# Residue replacements in a minibinder against an Oshimavirus DUF4326 protein

The target is a DUF4326 domain-containing protein from Oshimavirus.

Target sequence: MPLKIYITNKRRGGKGIYVGRPSVLGNPFRLKSEADRDRVCELYRDWLNEELKTNKAIRAELNRLYRLLIERGELELTCWCAPARCHAEEIAELLASAALQRGYEVIIEYKG

Starting binder sequence: NLEARDERAIRRFFRKVRRTPGMSPSEALAFYMEGIRILRKVAKNAGLKSFSLTRSPEQVELLRDDVDGFEREFRRTVREIRRAAQ

Structure prediction before any mutation:
Amino acid sequence: MPLKIYITNKRRGGKGIYVGRPSVLGNPFRLKSEADRDRVCELYRDWLNEELKTNKAIRAELNRLYRLLIERGELELTCWCAPARCHAEEIAELLASAALQRGYEVIIEYKG
Amino acid sequence: NLEARDERAIRRFFRKVRRTPGMSPSEALAFYMEGIRILRKVAKNAGLKSFSLTRSPEQVELLRDDVDGFEREFRRTVREIRRAAQ
């Protein structure tokens, strides 16, 4: 059975692990208009991949999330933007990449 | 138009894959994840509100072992996305 990662919105009742600011995985790039949403998410992805190289707090939090995903078979990530694109998607993709390396199938779902 | 932009991205992607002889497992995974991001962009551009695809280690290996086969399935998925968006 594939592992499942859900992305939910706190304003809409999401009760997963909060990944917005000021948490360690919070997006440092502020969204100023809807036109910038894709660009801001791409900046976050590049930033997160660079931070992984040296940032112990980020690596520890991602390891914690990965362990929960494996132990429970599912993981809910909560932010403020879903179903609109947000940085939680990039976190989910990174966790999915790690799981694929270890032979797991993975689904990422965006719940409103 | 958005379909032409997506087609250029797909062609550029497979050109990169084919220029990587002796691809390592980690490179194949990185390419696979890039491919999934392209499919998500195709779905967005076609107007789908949600898009879900089971990511599998077998598809990572297919990309590495049989790029032509991987591309055929990839392009079938693009057609399925566009049909679902209608």
């Amino acid at each position: 059975m594939p592992l499942k990662i859900y992305i939910t919105n706190k304003r809409r009742g999401g009760k997963g692990i909060y990944v917005g600011r000021p948490s360690v995985l919070g997006n440092p790039f502020r969204l100023k208009s809807e036109a910038d949403r894709d660009r801001v998410c791409e900046l976050y992805r590049d930033w997160l991949n660079e931070e992984l190289k040296t940032n112990k707090a980020i690596r520890a939090e991602l390891n914690r999330l990965y362990r929960l995903l494996i132990e429970r078979g599912e993981l809910e990530l909560t932010c403020w933007c879903a179903p609109a694109r947000c940085h939680a998607e990039e976190i989910a993709e990174l966790l999915a990449s790690a799981a694929l390396q270890r032979g797991y199938e993975v689904i990422i779902e965006y719940k409103g | 138009n958005l379909e032409a932009r997506d087609e250029r991205a797909i062609r550029r992607f497979f050109r990169k894959v084919r220029r990587t002889p002796g691809m390592s497992p980690s490179e194949a995974l990185a390419f696979y994840m890039e491919g999934i991001r392209i499919l998500r962009k195709v779905a967005k551009n076609a107007g789908l509100k949600s898009f879900s695809l089971t990511r599998s280690p077998e598809q990572v290996e297919l990309l590495r072992d049989d790029v032509d086969g991987f591309e055929r399935e990839f392009r079938r998925t693009v057609r399925e996305i566009r049909r679902a968006a209608q």

All structures here are models of the target–binder complex, and all binding outcomes are predictions drawn from them.

## Variant 1: R55K and P57L

Arg55, on the binder's strand, touches target Leu100 and Ile108 and pairs backbones with Val106. Binder Pro57, in helix 3, rests against target Leu100, Gly103, Tyr104 and Glu105. After both replacements, the binder is predicted to bind far more loosely than its parent (the best design so far, here the starting one). Lys55 keeps arginine's contacts, but Leu57 only grazes Leu100. Losing proline's fit is the likelier cause, though the pair does not isolate it.

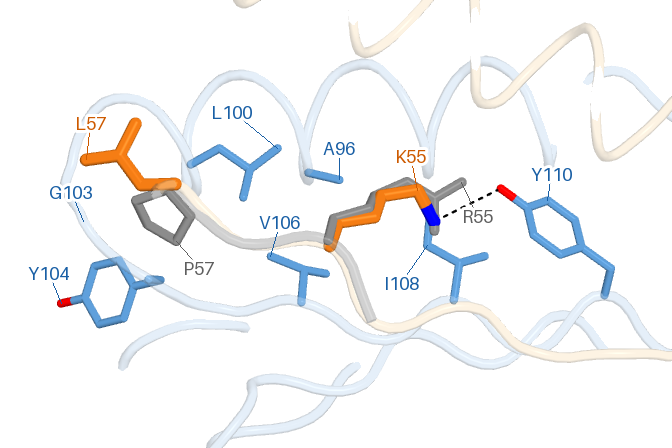
R55K and P57L near target Leu100, Tyr104 and Ile108, with old side chains gray, new ones orange and target residues blue. Only one of the repeated predictions is pictured each time, with dashes for its possible hydrogen bonds; the text counts only contacts that most of the models share.

## Variant 2: L29F and R37K

In binder helix 2, Leu29 touches target Leu100 and Gln101, while Arg37 lies against target Arg45 and salt-bridges Glu93. With this pair included, the binder is expected to underperform the parent badly. Phe29 additionally reaches target Ser97, while Lys37 loses the bridge yet stays near positive Arg45. Ring bulk or uncompensated repulsion could be responsible.

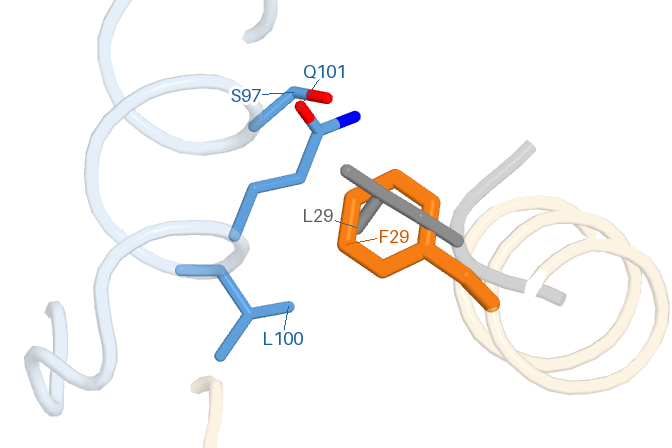
L29F beside target Ser97, Leu100 and Gln101.

## Variant 3: L29R

Binder Leu29, against target Leu100 and Gln101, now changes alone. In predicted binding, L29R makes the binder far inferior to the parent. Arginine keeps those neighbors, but binder Arg37 and Arg40 lose packing against target Arg45 and Glu89. A long, charged side chain probably suits the nonpolar Leu100 poorly and shifts the helix.

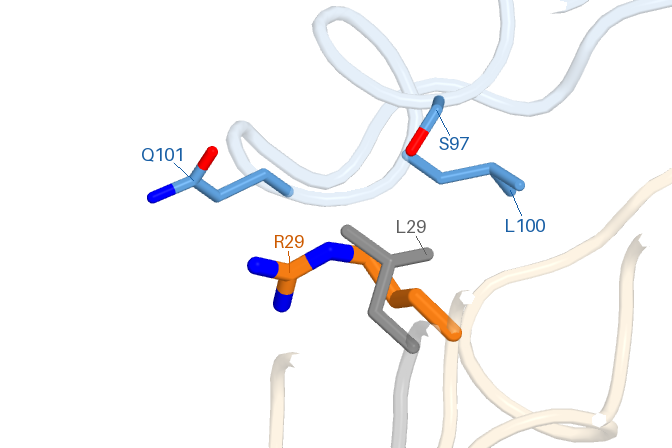
L29R beside target Ser97, Leu100 and Gln101.

## Variant 4: K44H and R55H

Binder Lys44, in helix 2, skims target Asp38, and binder Arg55 lies against target Leu100 and Ile108. After these replacements, modeled binding is about as before, so the parent stays. His55 keeps arginine's contacts and hydrogen-bonds to target Tyr110, while His44 remains peripheral. Neither positive charge appears essential.

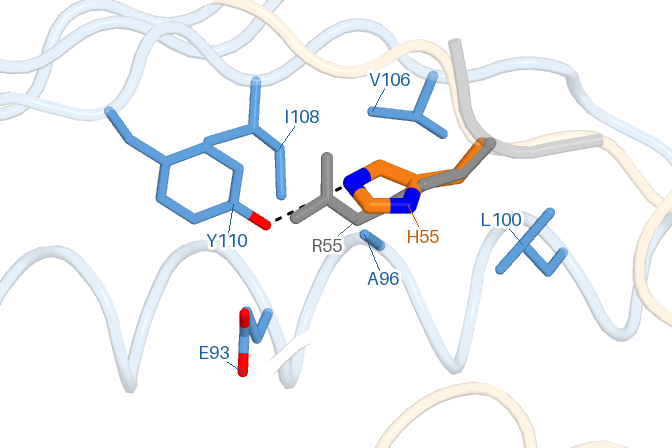
R55H among target Leu100, Val106, Ile108 and Tyr110.

## Variant 5: K44P and R55E

The same binder residues change: Lys44 near target Asp38, and Arg55 against target Leu100 and Ile108. Carrying both replacements, the binder is predicted to fall far behind the parent. The model cannot place it reliably, so contacts offer no explanation. Proline may disrupt helix 2, or glutamate may be repelled by target Glu93.

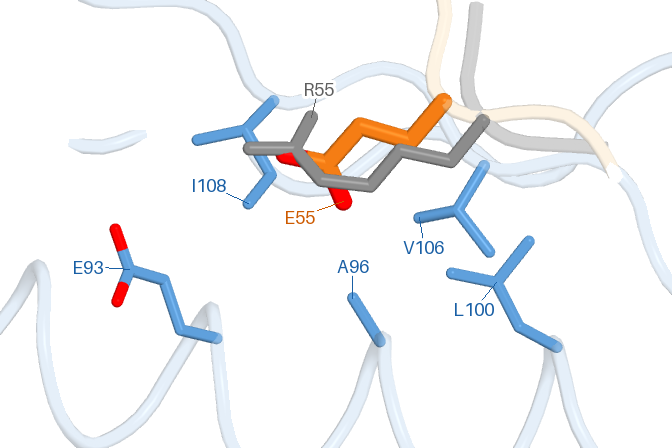
R55E with target Glu93, Leu100 and Ile108.

## Variant 6: R40L and K41R

In binder helix 2, Arg40 salt-bridges target Glu89 and Glu93 and touches Tyr110, while binder Lys41 bridges target Asp38. The pair makes the binder inferior to the parent in computed binding. Those bridges vanish: Leu40 touches target Glu93 and Ile108, and Arg41 meets the like-charged target Arg85. Poorer charge pairing plausibly explains the loss.

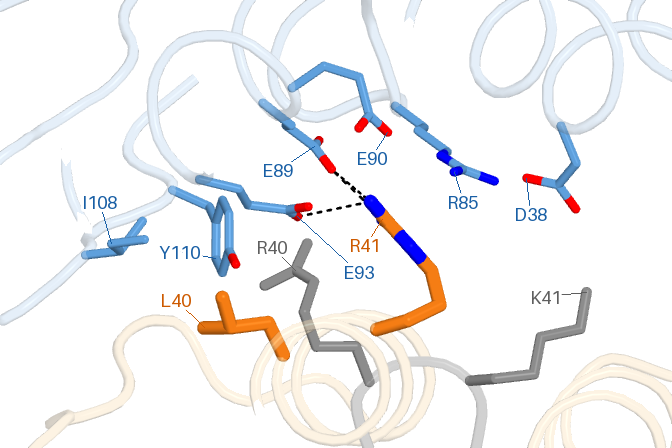
R40L and K41R near target Asp38, Arg85, Glu89 and Glu93.

## Variant 7: L29Y

Tyrosine replaces binder Leu29, the neighbor of target Leu100 and Gln101. After L29Y, predicted binding is much looser. The ring retains both neighbors, but binder Arg37 no longer rests against target Arg45. Together with phenylalanine and arginine, this suggests that the site accommodates larger side chains poorly.

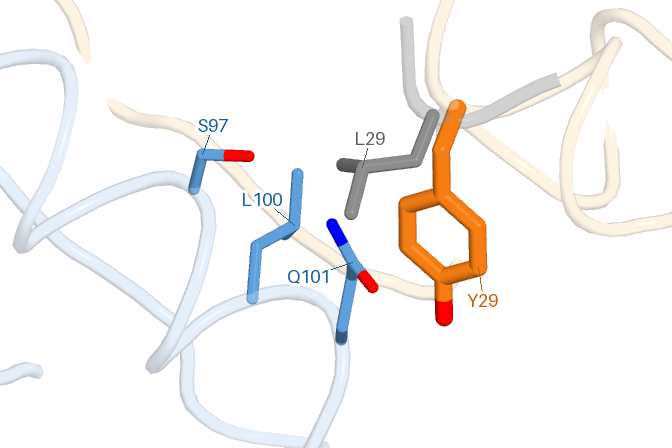
L29Y beside target Ser97, Leu100 and Gln101.

## Variant 8: P57W

Binder Pro57 nestles against target Leu100 and the Gly103–Glu105 loop. As long as P57W is included, the binder is expected to underperform the parent. Tryptophan touches target Leu100 and Gln101 but leaves the loop, and binder Leu29 loses Leu100. The large ring seems unable to reproduce proline's compact fit.

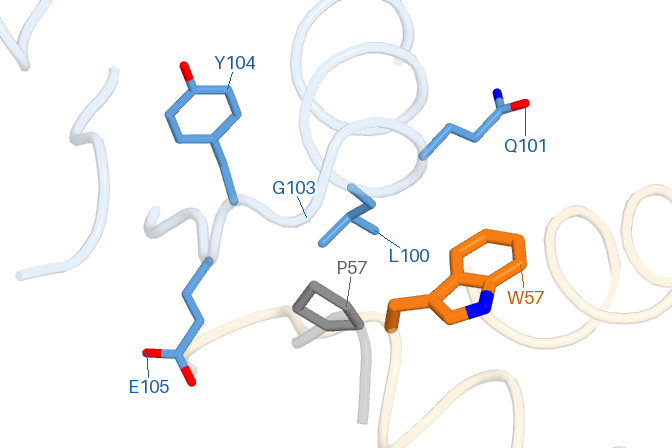
P57W near target Leu100, Gln101 and Gly103–Glu105.

## Variant 9: K41R

Binder Lys41, which bridges target Asp38, changes by itself. In predicted binding, K41R leaves the binder on par with the parent and is not kept. Arginine finds no lasting partner, so that bridge looks dispensable. This points to R40L as the costly replacement in variant 6.

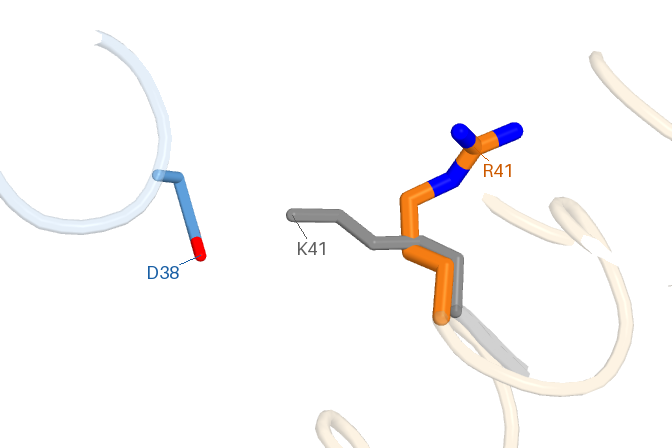
K41R with target Asp38.

## Variant 10: R37Y

Binder Arg37 bridges target Glu93 while lying against positive Arg45. After R37Y, the binder is predicted to bind as before, and the parent stays. Tyrosine still touches Arg45 and hydrogen-bonds to target Glu42, while binder Lys41 loses its bridge. The new bond and reduced repulsion may offset the lost attractions.

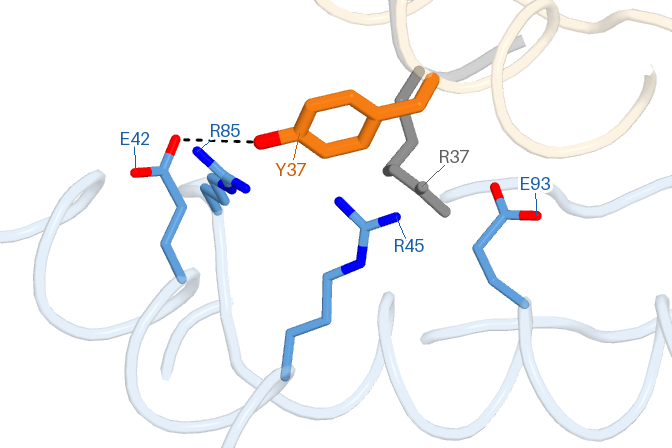
R37Y among target Glu42, Arg45 and Glu93.

## Variant 11: R55F

Binder Arg55 lays a charged side chain against nonpolar target Leu100 and Ile108. With R55F included, the binder is expected to outbind the parent, and it becomes the new parent. Phenylalanine keeps these contacts and the backbone bond to target Val106, and adds packing against Glu93, Ala96 and Val106. Binder Phe51 and Leu53 gain backbone hydrogen bonds to target Tyr110 and Ile108. The ring probably fills a hydrophobic groove between the target's helix and strand, helping the two proteins' strands pair.

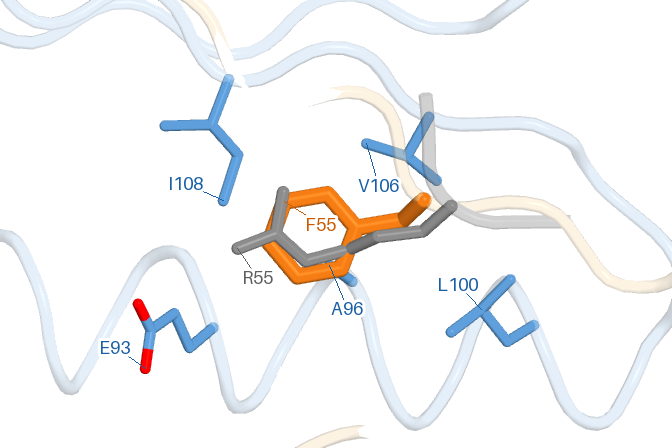
R55F among target Glu93, Ala96, Leu100, Val106 and Ile108.

## Variant 12: S56M

Ser56, in a binder loop, only brushes target Leu100 and Glu105. In modeled binding, S56M leaves the binder level with the parent and is dropped. Methionine settles against Glu105, but probably buries too little nonpolar surface to matter.

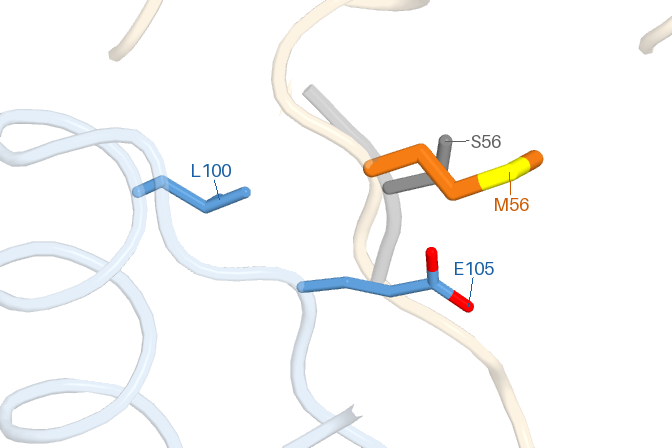
S56M near target Leu100 and Glu105.

## Variant 13: L29P

Proline replaces binder Leu29, which touches target Leu100 and Gln101. After L29P, the binder is predicted to bind more loosely. Proline keeps Gln101 but loses Leu100, and may also strain the helix. Since both larger and smaller replacements fare worse, leucine's particular shape seems to matter.

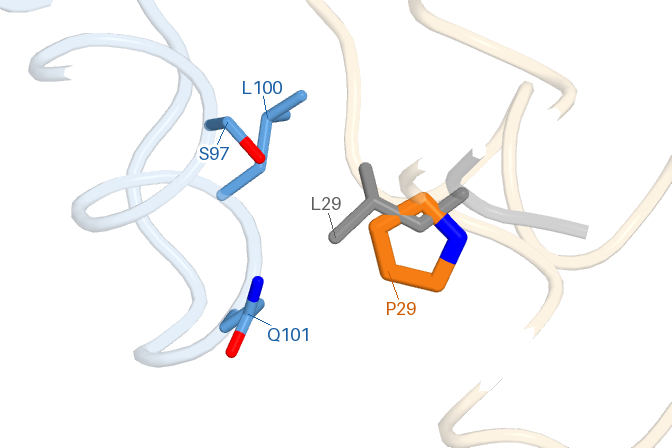
L29P beside target Ser97, Leu100 and Gln101.

## Variant 14: Y32W and M33H

In binder helix 2, Tyr32 touches target Leu100, and Met33 touches target Glu93 and Ser97. With both replacements, the binder is expected to trail the parent by a wide margin. His33 hydrogen-bonds to Glu93 and Ser97, but Trp32 has no stable contact, and binder Leu29 loses Leu100. The polar bonds apparently cannot repay the disturbed packing, though either replacement could be responsible.

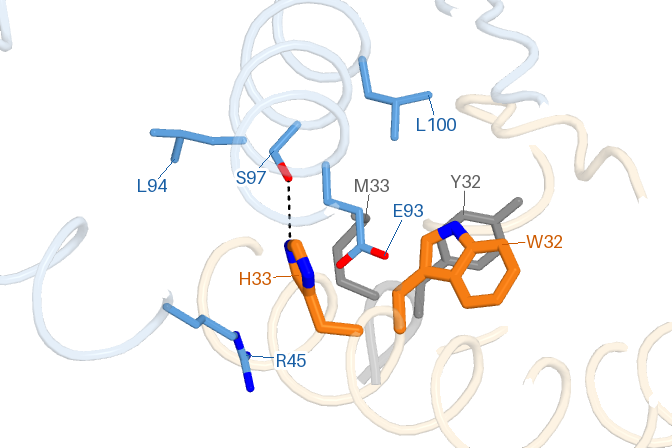
Y32W and M33H near target Arg45, Glu93, Ser97 and Leu100.

## Variant 15: S50H and F51R

Binder loop residue Ser50 hydrogen-bonds to the backbone of target Tyr110, and binder strand residue Phe51 both pairs with and leans against that tyrosine. These replacements make the binder inferior to the parent in predicted binding. His50 loses the hydrogen bond, while Arg51 keeps phenylalanine's contacts and bridges target Glu89. Serine's bond or the aromatic ring may be worth more than the added bridge.

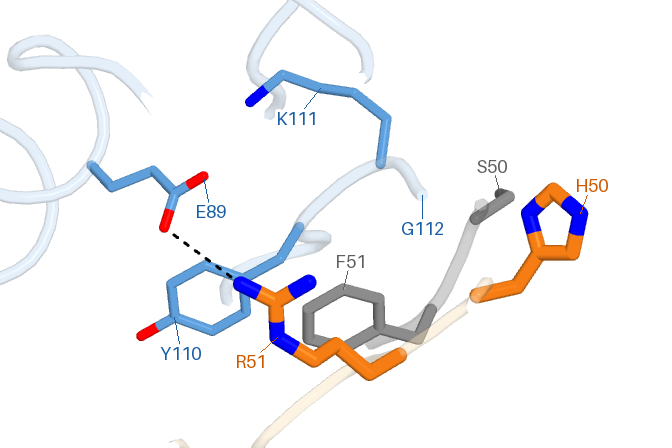
S50H and F51R near target Glu89 and Tyr110.

## Variant 16: T54V

Thr54, on the binder's strand, touches target Glu105. After T54V, computed binding is essentially unchanged, and the parent stays. The similarly shaped valine makes the same contact, suggesting that threonine's hydroxyl contributes little.

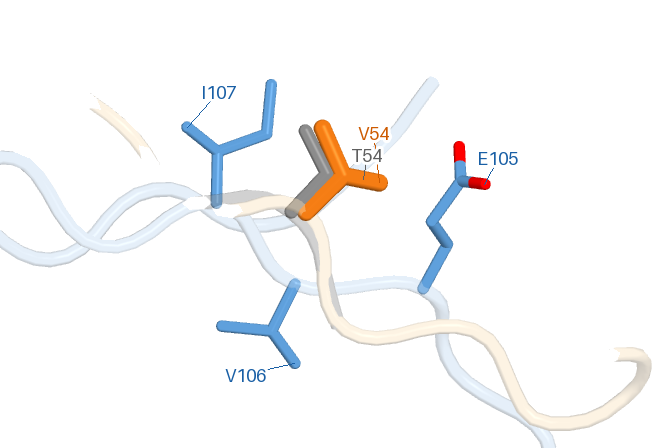
T54V beside target Glu105, Val106 and Ile107.

## Variant 17: R40K and K44R

In the current parent, binder Arg40 bridges target Glu89, Glu90 and Glu93 and touches Tyr110. Binder Lys44 bridges Glu89 and hydrogen-bonds to the backbone of target Pro83. With this pair included, the binder is predicted to outbind the parent, and both replacements carry forward. Lys40 gives up Glu90 but still bridges Glu89 and Glu93. Arg44 keeps lysine's bonds and adds contact with target Arg85. The swap preserves charge, so better geometry is the likely gain, though neither replacement can be credited alone.

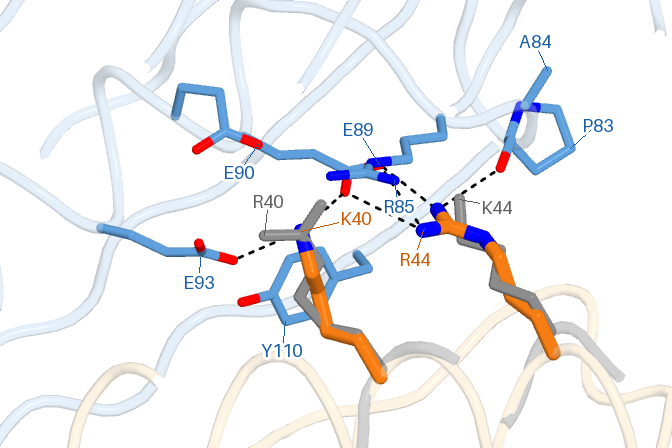
R40K and K44R among target Pro83, Arg85, Glu89, Glu90 and Glu93.

## Variant 18: K40N and S52D

Binder Lys40 bridges target Glu89 and Glu93, while Ser52, on the binder's strand, lightly contacts target Ile107–Glu109. In predicted binding, the pair makes the binder far inferior to the parent. Asn40 trades its bridges for hydrogen bonds to target Glu89 and Tyr110, and Asp52 presses against negative Glu109. Lost attraction and new repulsion may both contribute.

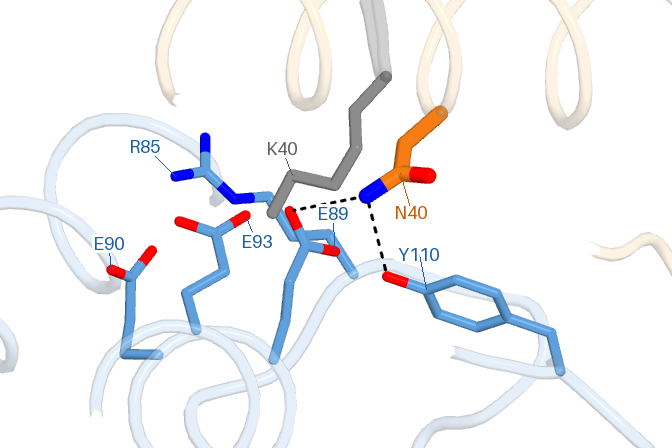
K40N near target Glu89, Glu93 and Tyr110.

## Variant 19: K49S

Binder loop residue Lys49 only grazes target Pro83 and Tyr110. After K49S, the binder is expected to bind as before, so the parent stays. Serine rests against Pro83, but this peripheral position seems to contribute little.

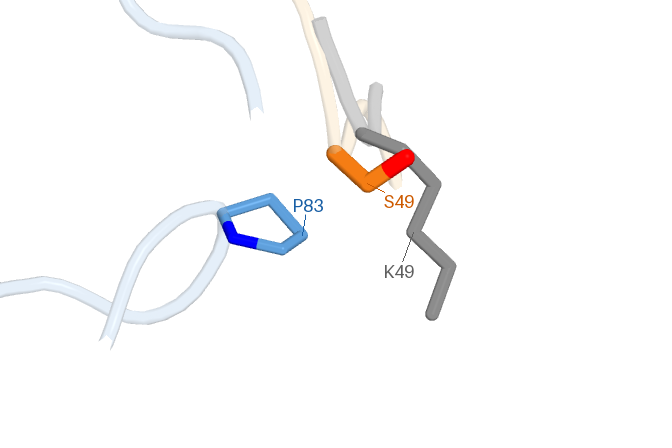
K49S beside target Pro83.

## The resulting design: R40K, K44R and R55F

Variant 17, which inherits R55F, is the best overall and is predicted to bind far better than the starting design.

Final binder sequence: NLEARDERAIRRFFRKVRRTPGMSPSEALAFYMEGIRILKKVARNAGLKSFSLTFSPEQVELLRDDVDGFEREFRRTVREIRRAAQ

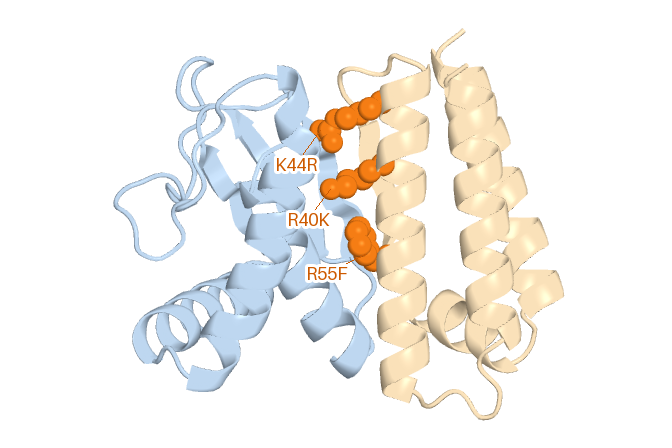
The whole final complex, with the target pale blue, the binder pale orange, and the R40K, K44R and R55F side chains as orange spheres.

## What this target wants from a binder

The predictions favor well-fitted nonpolar side chains around target Leu100. On the binder, that means phenylalanine at 55, leucine at 29 and compact proline at 57, probably supported by Tyr32 and Met33. Alongside them, binder Phe51, Leu53 and Phe55 pair their backbones with the target's Val106–Tyr110 strand.

They also favor positive charge facing target Glu89 and Glu93, best supplied here by binder Lys40 and Arg44 together. Binder positions 37, 41, 49, 54 and 56 tolerate the single replacements tried, without benefit.

The predictions argue against bulky residues or proline at binder position 29, large side chains at 57, and loss of charge at 40. Acidic residues at 52 or 55, proline at 44, and the changes at 32/33 and 50/51 also look unfavorable, although that evidence comes only from pairs. An added hydrogen bond or salt bridge does not ensure better predicted binding, especially when existing contacts are lost along the way.